The starting design is a nanobody (VHH) that lies across a largely helical, hydrophobic surface of its target, a LuxR family transcriptional regulator from Bacillota. All structures and changes in binding described here come from computer prediction, with nothing measured in the lab.

Target sequence: MYVARQISHEKRAGYLFDNLLSHLILTKCVNLMTLPAALGLSPREVDVLRLVGEGFSNEEIGEKLYLSSGTVRNYVSVLLEKLTLRDRTQLAIFYNKHF

Starting nanobody: QVQLQESGGGLVQAGGSLRLSCAASGRTYGILGMGWFRQAPGKEREFVATVIWIDGETVYADFVKGRFTLSRDNAKNMVYLQMNSLKPEDTAVYYCGALKLVVDDGGLRLYEYWGQGTQVTVSS

Numbering runs sequentially along each chain. In CDR1, Tyr29 rests on target Lys82, and Leu32 on target Cys29, Met33 and Ala38. Framework Phe37 and Phe47 cover target Leu20, Leu21 and Leu24, while CDR2 meets target Ile25, Lys28 and Met33. CDR3 spreads Leu99, Leu101, Val103, Leu108 and Leu110 over a surface that includes target Ile25, Leu26, Leu35, Leu39 and Phe94. This design is the first baseline, and any mutant that outranks the baseline replaces it.

## Mutant 1

Problem: Does L32Y, which puts a phenol ring in CDR1, improve the design?

Solution: It scores below the baseline. Binder Leu32 fits against target Cys29, Met33 and Ala38, whereas the tyrosine mutant cannot be placed reliably. The ring may be too bulky for this spot, and leucine stays.

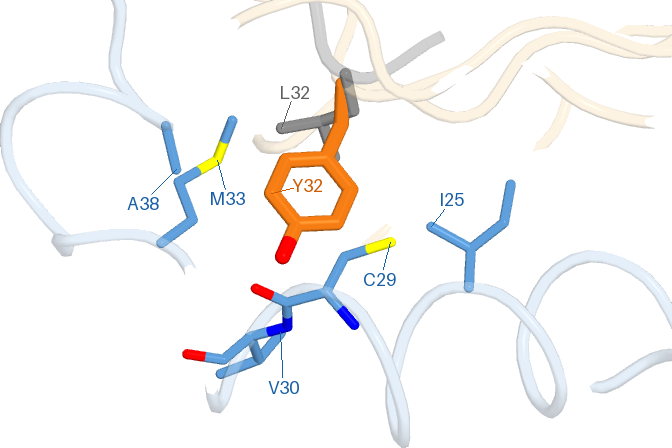
L32Y is shown with the old side chain in gray, the new one in orange, and target residues including Cys29, Met33 and Ala38 in blue. These views use one predicted model apiece and draw its polar contacts as dashes; the text goes by what most predictions agree on, which may be fewer bonds.

## Mutant 2

Problem: R109Y and L110W make neighbouring CDR3 positions aromatic. How does the pair fare?

Solution: Predicted binding is stronger, and both mutations enter the baseline. Leu110 reaches only target Leu26, but Trp110 also covers target Val3, Gln6 and Ile7 and hydrogen-bonds to the Gln6 backbone. Tyr109 grazes target Gln6 and Ser8, where arginine has no lasting partner. The broad indole plausibly engages the target's N-terminal segment, though neither mutation is tested alone.

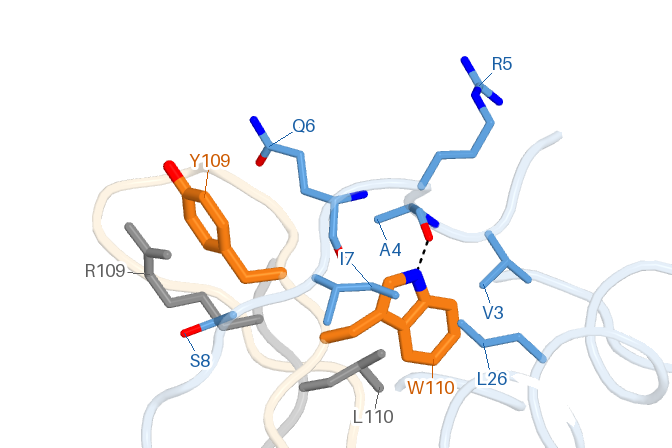
R109Y and L110W appear with target Val3, Gln6, Ile7, Ser8 and Leu26.

## Mutant 3

Problem: What happens when G33Y gives a CDR1 glycine a large side chain?

Solution: The mutant ranks lower and is dropped. Tyr33 presses on target Ile25, which glycine only brushes, but the nanobody shifts. Its framework loses contacts with target Phe17, Leu20 and Leu24 while gaining Leu21, so the local gain seems to disturb the wider fit.

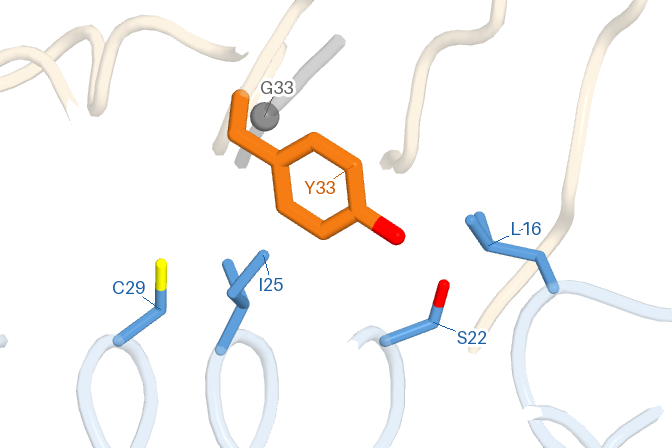
G33Y is drawn with target Ser22, Ile25 and Cys29.

## Mutant 4

Problem: D55V trades a CDR2 charge for a small hydrophobic group. Does it matter?

Solution: The mutation is predicted to be tolerated, ranking about level with the baseline. Val55 rests on target Leu32, which aspartate hardly reaches, but the closer contact brings no evident benefit. Asp55 is kept.

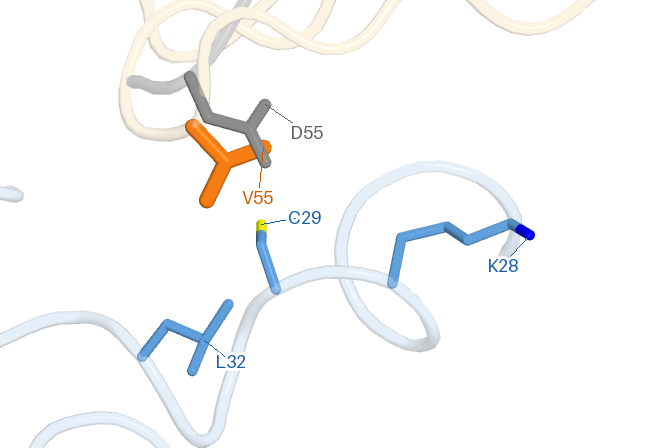
D55V is shown beside target Lys28, Cys29 and Leu32.

## Mutant 5

Problem: How does G30M in CDR1 fare together with L108I and Y109M in CDR3?

Solution: The result is a large predicted loss, and none is kept. In the baseline, Leu108 lies against target Leu35, Phe94 and His98, while Gly30 and Tyr109 make only glancing contacts. The mutant has no dependable pose, so the damage cannot be traced to a particular contact or mutation.

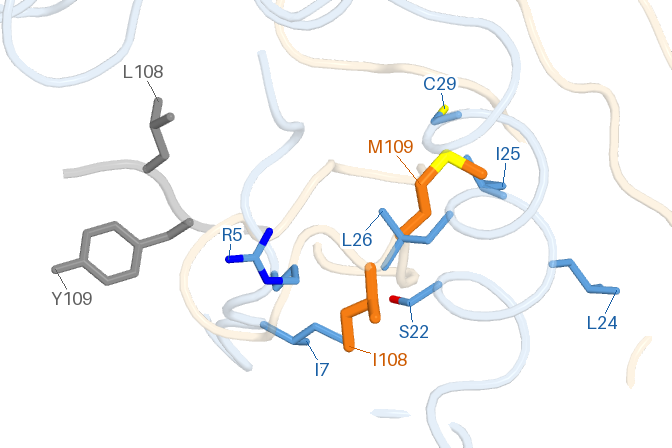
L108I and Y109M are laid onto the earlier pose, with target residues including Arg5, Ile7 and Leu26.

## Mutant 6

Problem: I54W adds a tryptophan to CDR2 as W110M removes one from CDR3. What is the net effect?

Solution: Predicted binding is weaker, so the baseline stands. Trp54 keeps target Met33 and adds target Leu32. Met110 holds only target Leu26, giving up Val3, Gln6, Ile7 and the backbone hydrogen bond. This fits a useful role for Trp110, although Trp54 could share the blame.

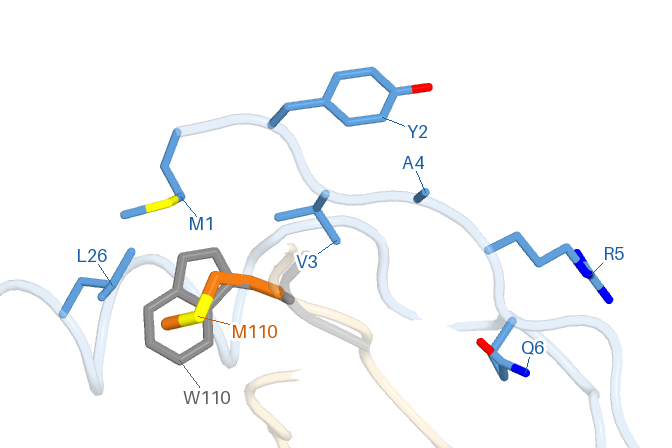
W110M appears with target Val3, Gln6 and Leu26.

## Mutant 7

Problem: What does L101Y, an aliphatic-to-aromatic change in CDR3, do?

Solution: It scores far below the baseline and is discarded. Leu101 nestles against target Ala38 and Leu39, and with tyrosine no trustworthy pose emerges. A longer side chain with a polar tip probably suits this hydrophobic spot poorly.

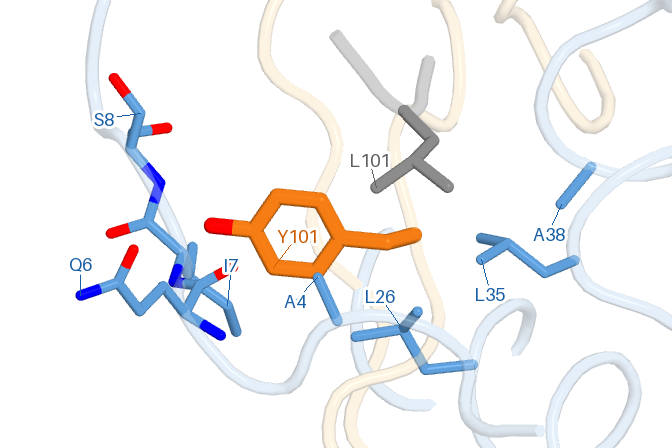
L101Y is overlaid on the earlier pose, with target Ile7, Leu26, Leu35 and Ala38.

## Mutant 8

Problem: G30N places a small amide in CDR1. How does it rank?

Solution: It ranks higher and becomes the baseline. Gly30 merely skims target Ala38, Leu39 and Gly40, whereas Asn30 hydrogen-bonds to the Ala38 backbone and leans on Leu39. Binder Tyr29 also gains a bond to the backbone of target Lys82. Helix ends often expose free backbone groups, which may be why an amide suits this site.

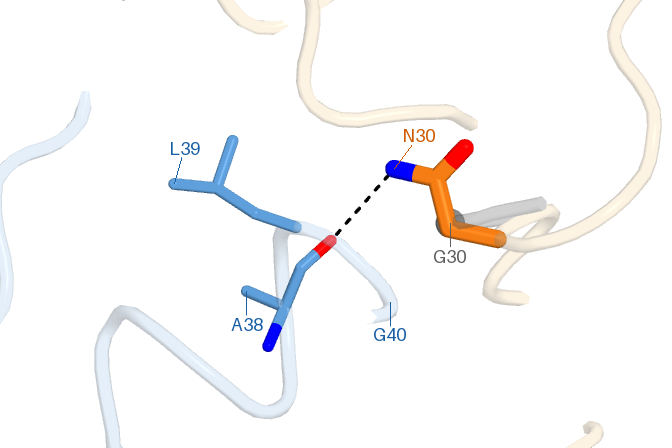
G30N is shown with target Ala38, Leu39 and Gly40.

## Mutant 9

Problem: Y113L removes a ring at the end of CDR3. What follows?

Solution: The mutation is predicted to be severely damaging, and Tyr113 stays. Neither side chain touches the target consistently, so direct contacts do not explain this. Binder Asn30 loses its bond to target Ala38 amid other rearrangements, hinting that Tyr113 supports the shape of the loops.

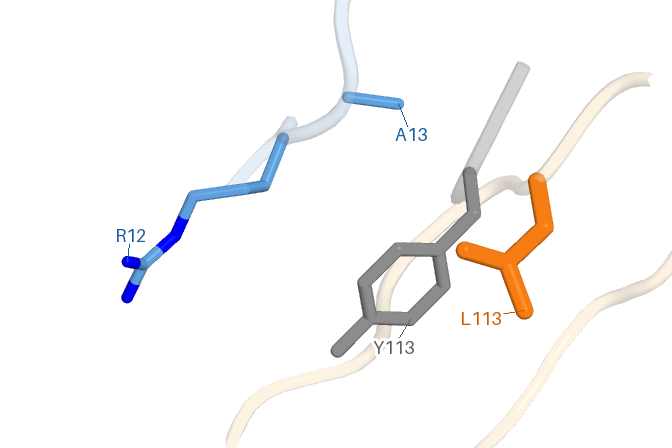
Y113L is drawn with target Arg12 and Ala13.

## Mutant 10

Problem: Y29F removes a hydroxyl from CDR1. Does that help or hurt?

Solution: It brings a predicted gain and is carried forward. The hydrogen bond to the backbone of target Lys82 disappears, but Phe29 still lies on that residue and now meets target Gly40 too. The fit of the ring apparently matters more here than the bond.

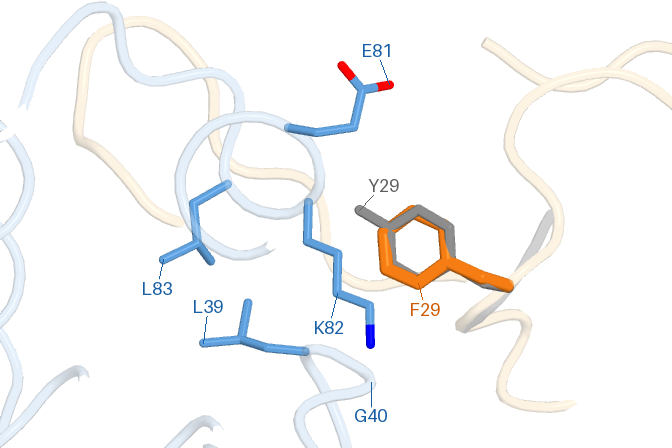
Y29F appears among target Leu39, Gly40, Glu81 and Lys82.

## Mutant 11

Problem: What comes of combining L108E, Y111F and E112K in CDR3?

Solution: Predicted binding is far weaker, with no reliable pose, and all are rejected. L108E puts a charge where leucine meets target Leu35, Phe94 and His98. E112K reverses the charge of a residue that hydrogen-bonds to target Ser22. Either seems a likelier cause than changing Tyr111, which lacks a stable contact, but their effects are not separated.

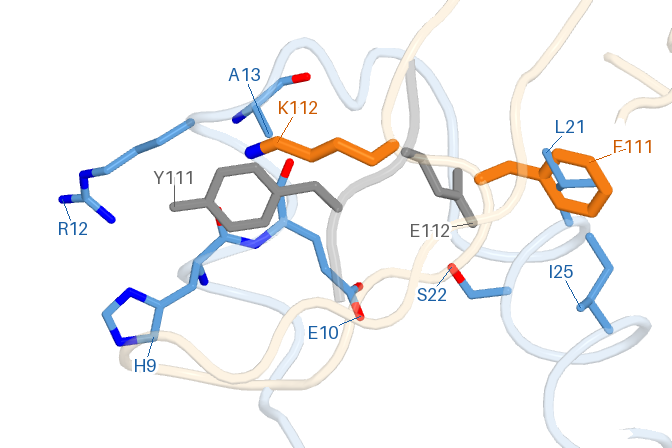
E112K and Y111F are laid onto the earlier pose, with target Arg12, Ala13, Leu21 and Ser22.

## Mutant 12

Problem: V59Y in CDR2 accompanies G107D and Y111R in CDR3. How does the set compare?

Solution: It scores above the baseline and replaces it. Each position goes from little or no contact to a definite partner. Tyr59 lies along target Lys28, Asp107 forms a salt bridge with target Lys97, and Arg111 hydrogen-bonds to the backbone of target Ala13. These polar residues seem to complement the edges of the hydrophobic surface, though this mutant cannot apportion the credit.

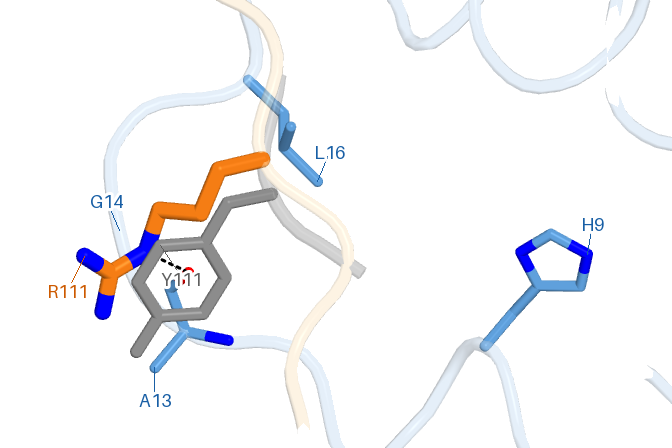
Y111R is shown with target His9, Ala13, Gly14 and Leu16.

## Mutant 13

Problem: What is the effect of Y59F in CDR2 with G97L and L99I in CDR3?

Solution: The combination ranks lower and is set aside. Phe59 contacts target Leu24 instead of Lys28, and Leu97 settles on target Leu21. Ile99 keeps target Ile25 but exchanges Ser22 and Leu26 for Leu21. The framework phenylalanines lose contacts with target Leu20 and Leu24, suggesting crowding along this helix, although no single mutation is isolated.

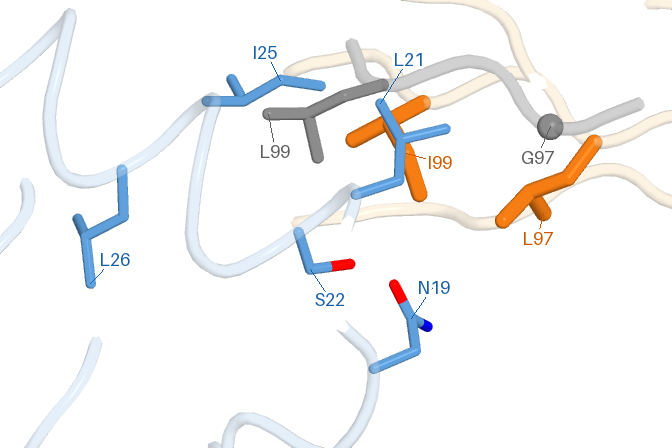
G97L and L99I appear with target Leu21, Ser22, Ile25 and Leu26.

## Mutant 14

Problem: L108Y enlarges a CDR3 leucine. Is tyrosine preferred?

Solution: The mutant scores below the baseline, so Leu108 remains. Tyr108 retains target Leu35, Phe94 and His98 and even adds packing and a hydrogen bond with target Gln6. The contacts do not account for the loss, a reminder that more contacts need not mean a better design.

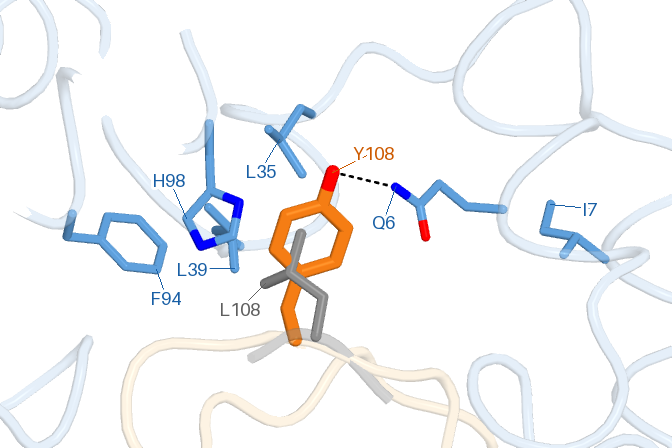
L108Y is drawn with target Gln6, Leu35, Phe94 and His98.

## Mutant 15

Problem: N30G and Y109R restore starting residues in CDR1 and CDR3. How does the design respond?

Solution: It suffers a large predicted loss, and neither reversion is adopted. Gly30 gives up the hydrogen bond to target Ala38, and Arg109 loses the tyrosine's contacts with target Arg12 and Ala13. Mutant 8 already supports Asn30, while the share due to Tyr109 remains uncertain.

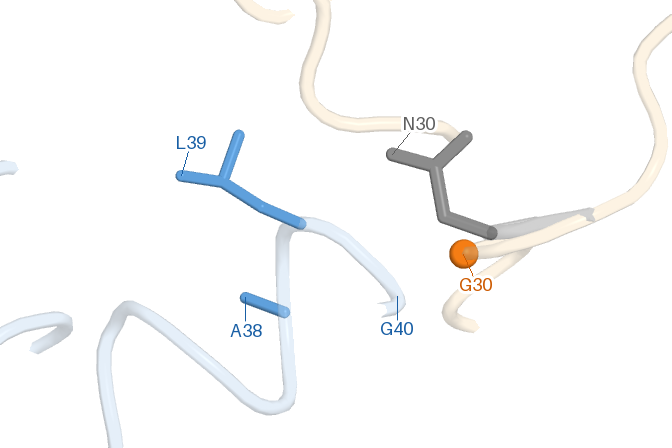
N30G is shown beside target Ala38, Leu39 and Gly40.

## Mutant 16

Problem: What happens when R111Y alone is reverted in CDR3?

Solution: Predicted binding weakens, and Arg111 stays. Tyrosine loses the bond to the backbone of target Ala13 and only brushes target Glu10, while binder Tyr109 lets go of target Arg12. This isolates Arg111 as a useful part of mutant 12, perhaps because it steadies CDR3 against this target loop.

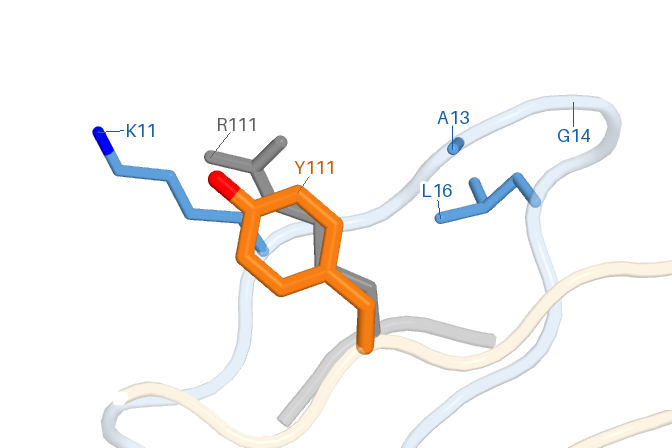
R111Y appears with target Lys11, Ala13, Gly14 and Leu16.

## Mutant 17

Problem: L32P introduces proline into CDR1. Where does it rank?

Solution: It ranks far lower and is not kept. Pro32 holds target Met33 but loses Ala38, and binder Phe37, Leu99 and Tyr109 also lose contacts. Proline's constrained backbone may distort the loop. Together with L32Y, this suggests that the position suits leucine's size and shape.

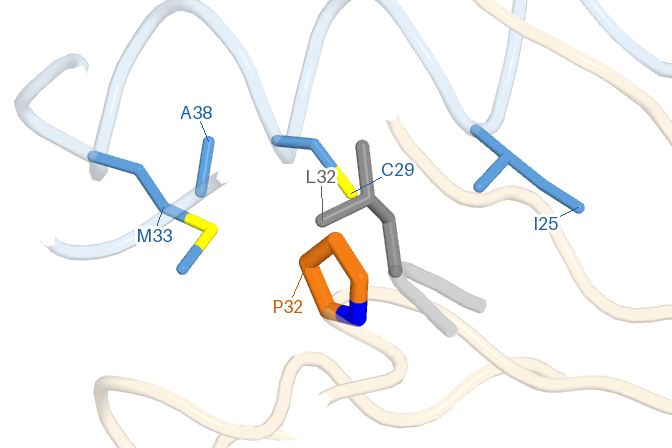
L32P is drawn with target Ile25, Cys29, Met33 and Ala38.

## The resulting design

Mutant 12 is the best overall, carrying Y29F, G30N, V59Y, G107D, R109Y, L110W and Y111R. It ranks far above the start, and its predicted interface is moderately confident.

Final nanobody: QVQLQESGGGLVQAGGSLRLSCAASGRTFNILGMGWFRQAPGKEREFVATVIWIDGETYYADFVKGRFTLSRDNAKNMVYLQMNSLKPEDTAVYYCGALKLVVDDGDLYWREYWGQGTQVTVSS

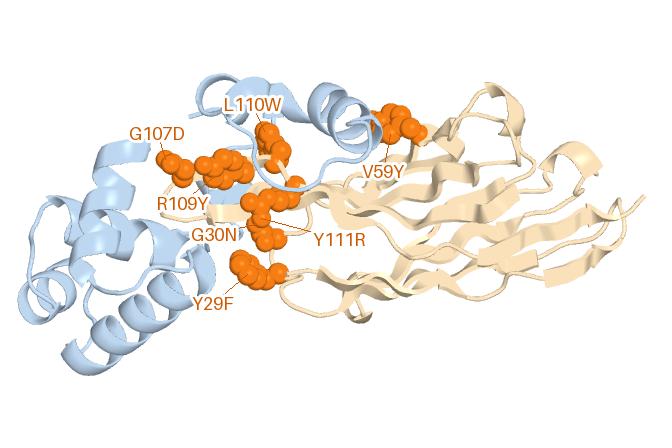
The final complex shows the target in pale blue and the binder in pale orange, with side chains that differ from the start as orange spheres.

The predictions favor a hydrophobic centre built on binder leucines: Leu32 against target Met33 and Ala38, Leu101 against target Ala38 and Leu39, and Leu108 against target Leu35, Phe94 and His98. Binder Phe37, Phe47 and Leu99 cover the target helix from Leu20 to Leu26.

Around that centre, single mutations support a plain aromatic ring at binder position 29, and asparagine at 30 and arginine at 111 to hydrogen-bond with the target backbone. Binder Trp110 on the target's N-terminal segment, Tyr109 on the adjoining loop, and Tyr59 and Asp107 beside target lysines are favored too, though only tested in combinations.

The predictions disfavor tyrosine at binder positions 32, 33, 101 and 108, proline at 32, and leucine in place of Tyr113, despite its lack of steady target contact. With less certainty, they also argue against a charge at 108, charge reversal at 112, and added bulk at 97.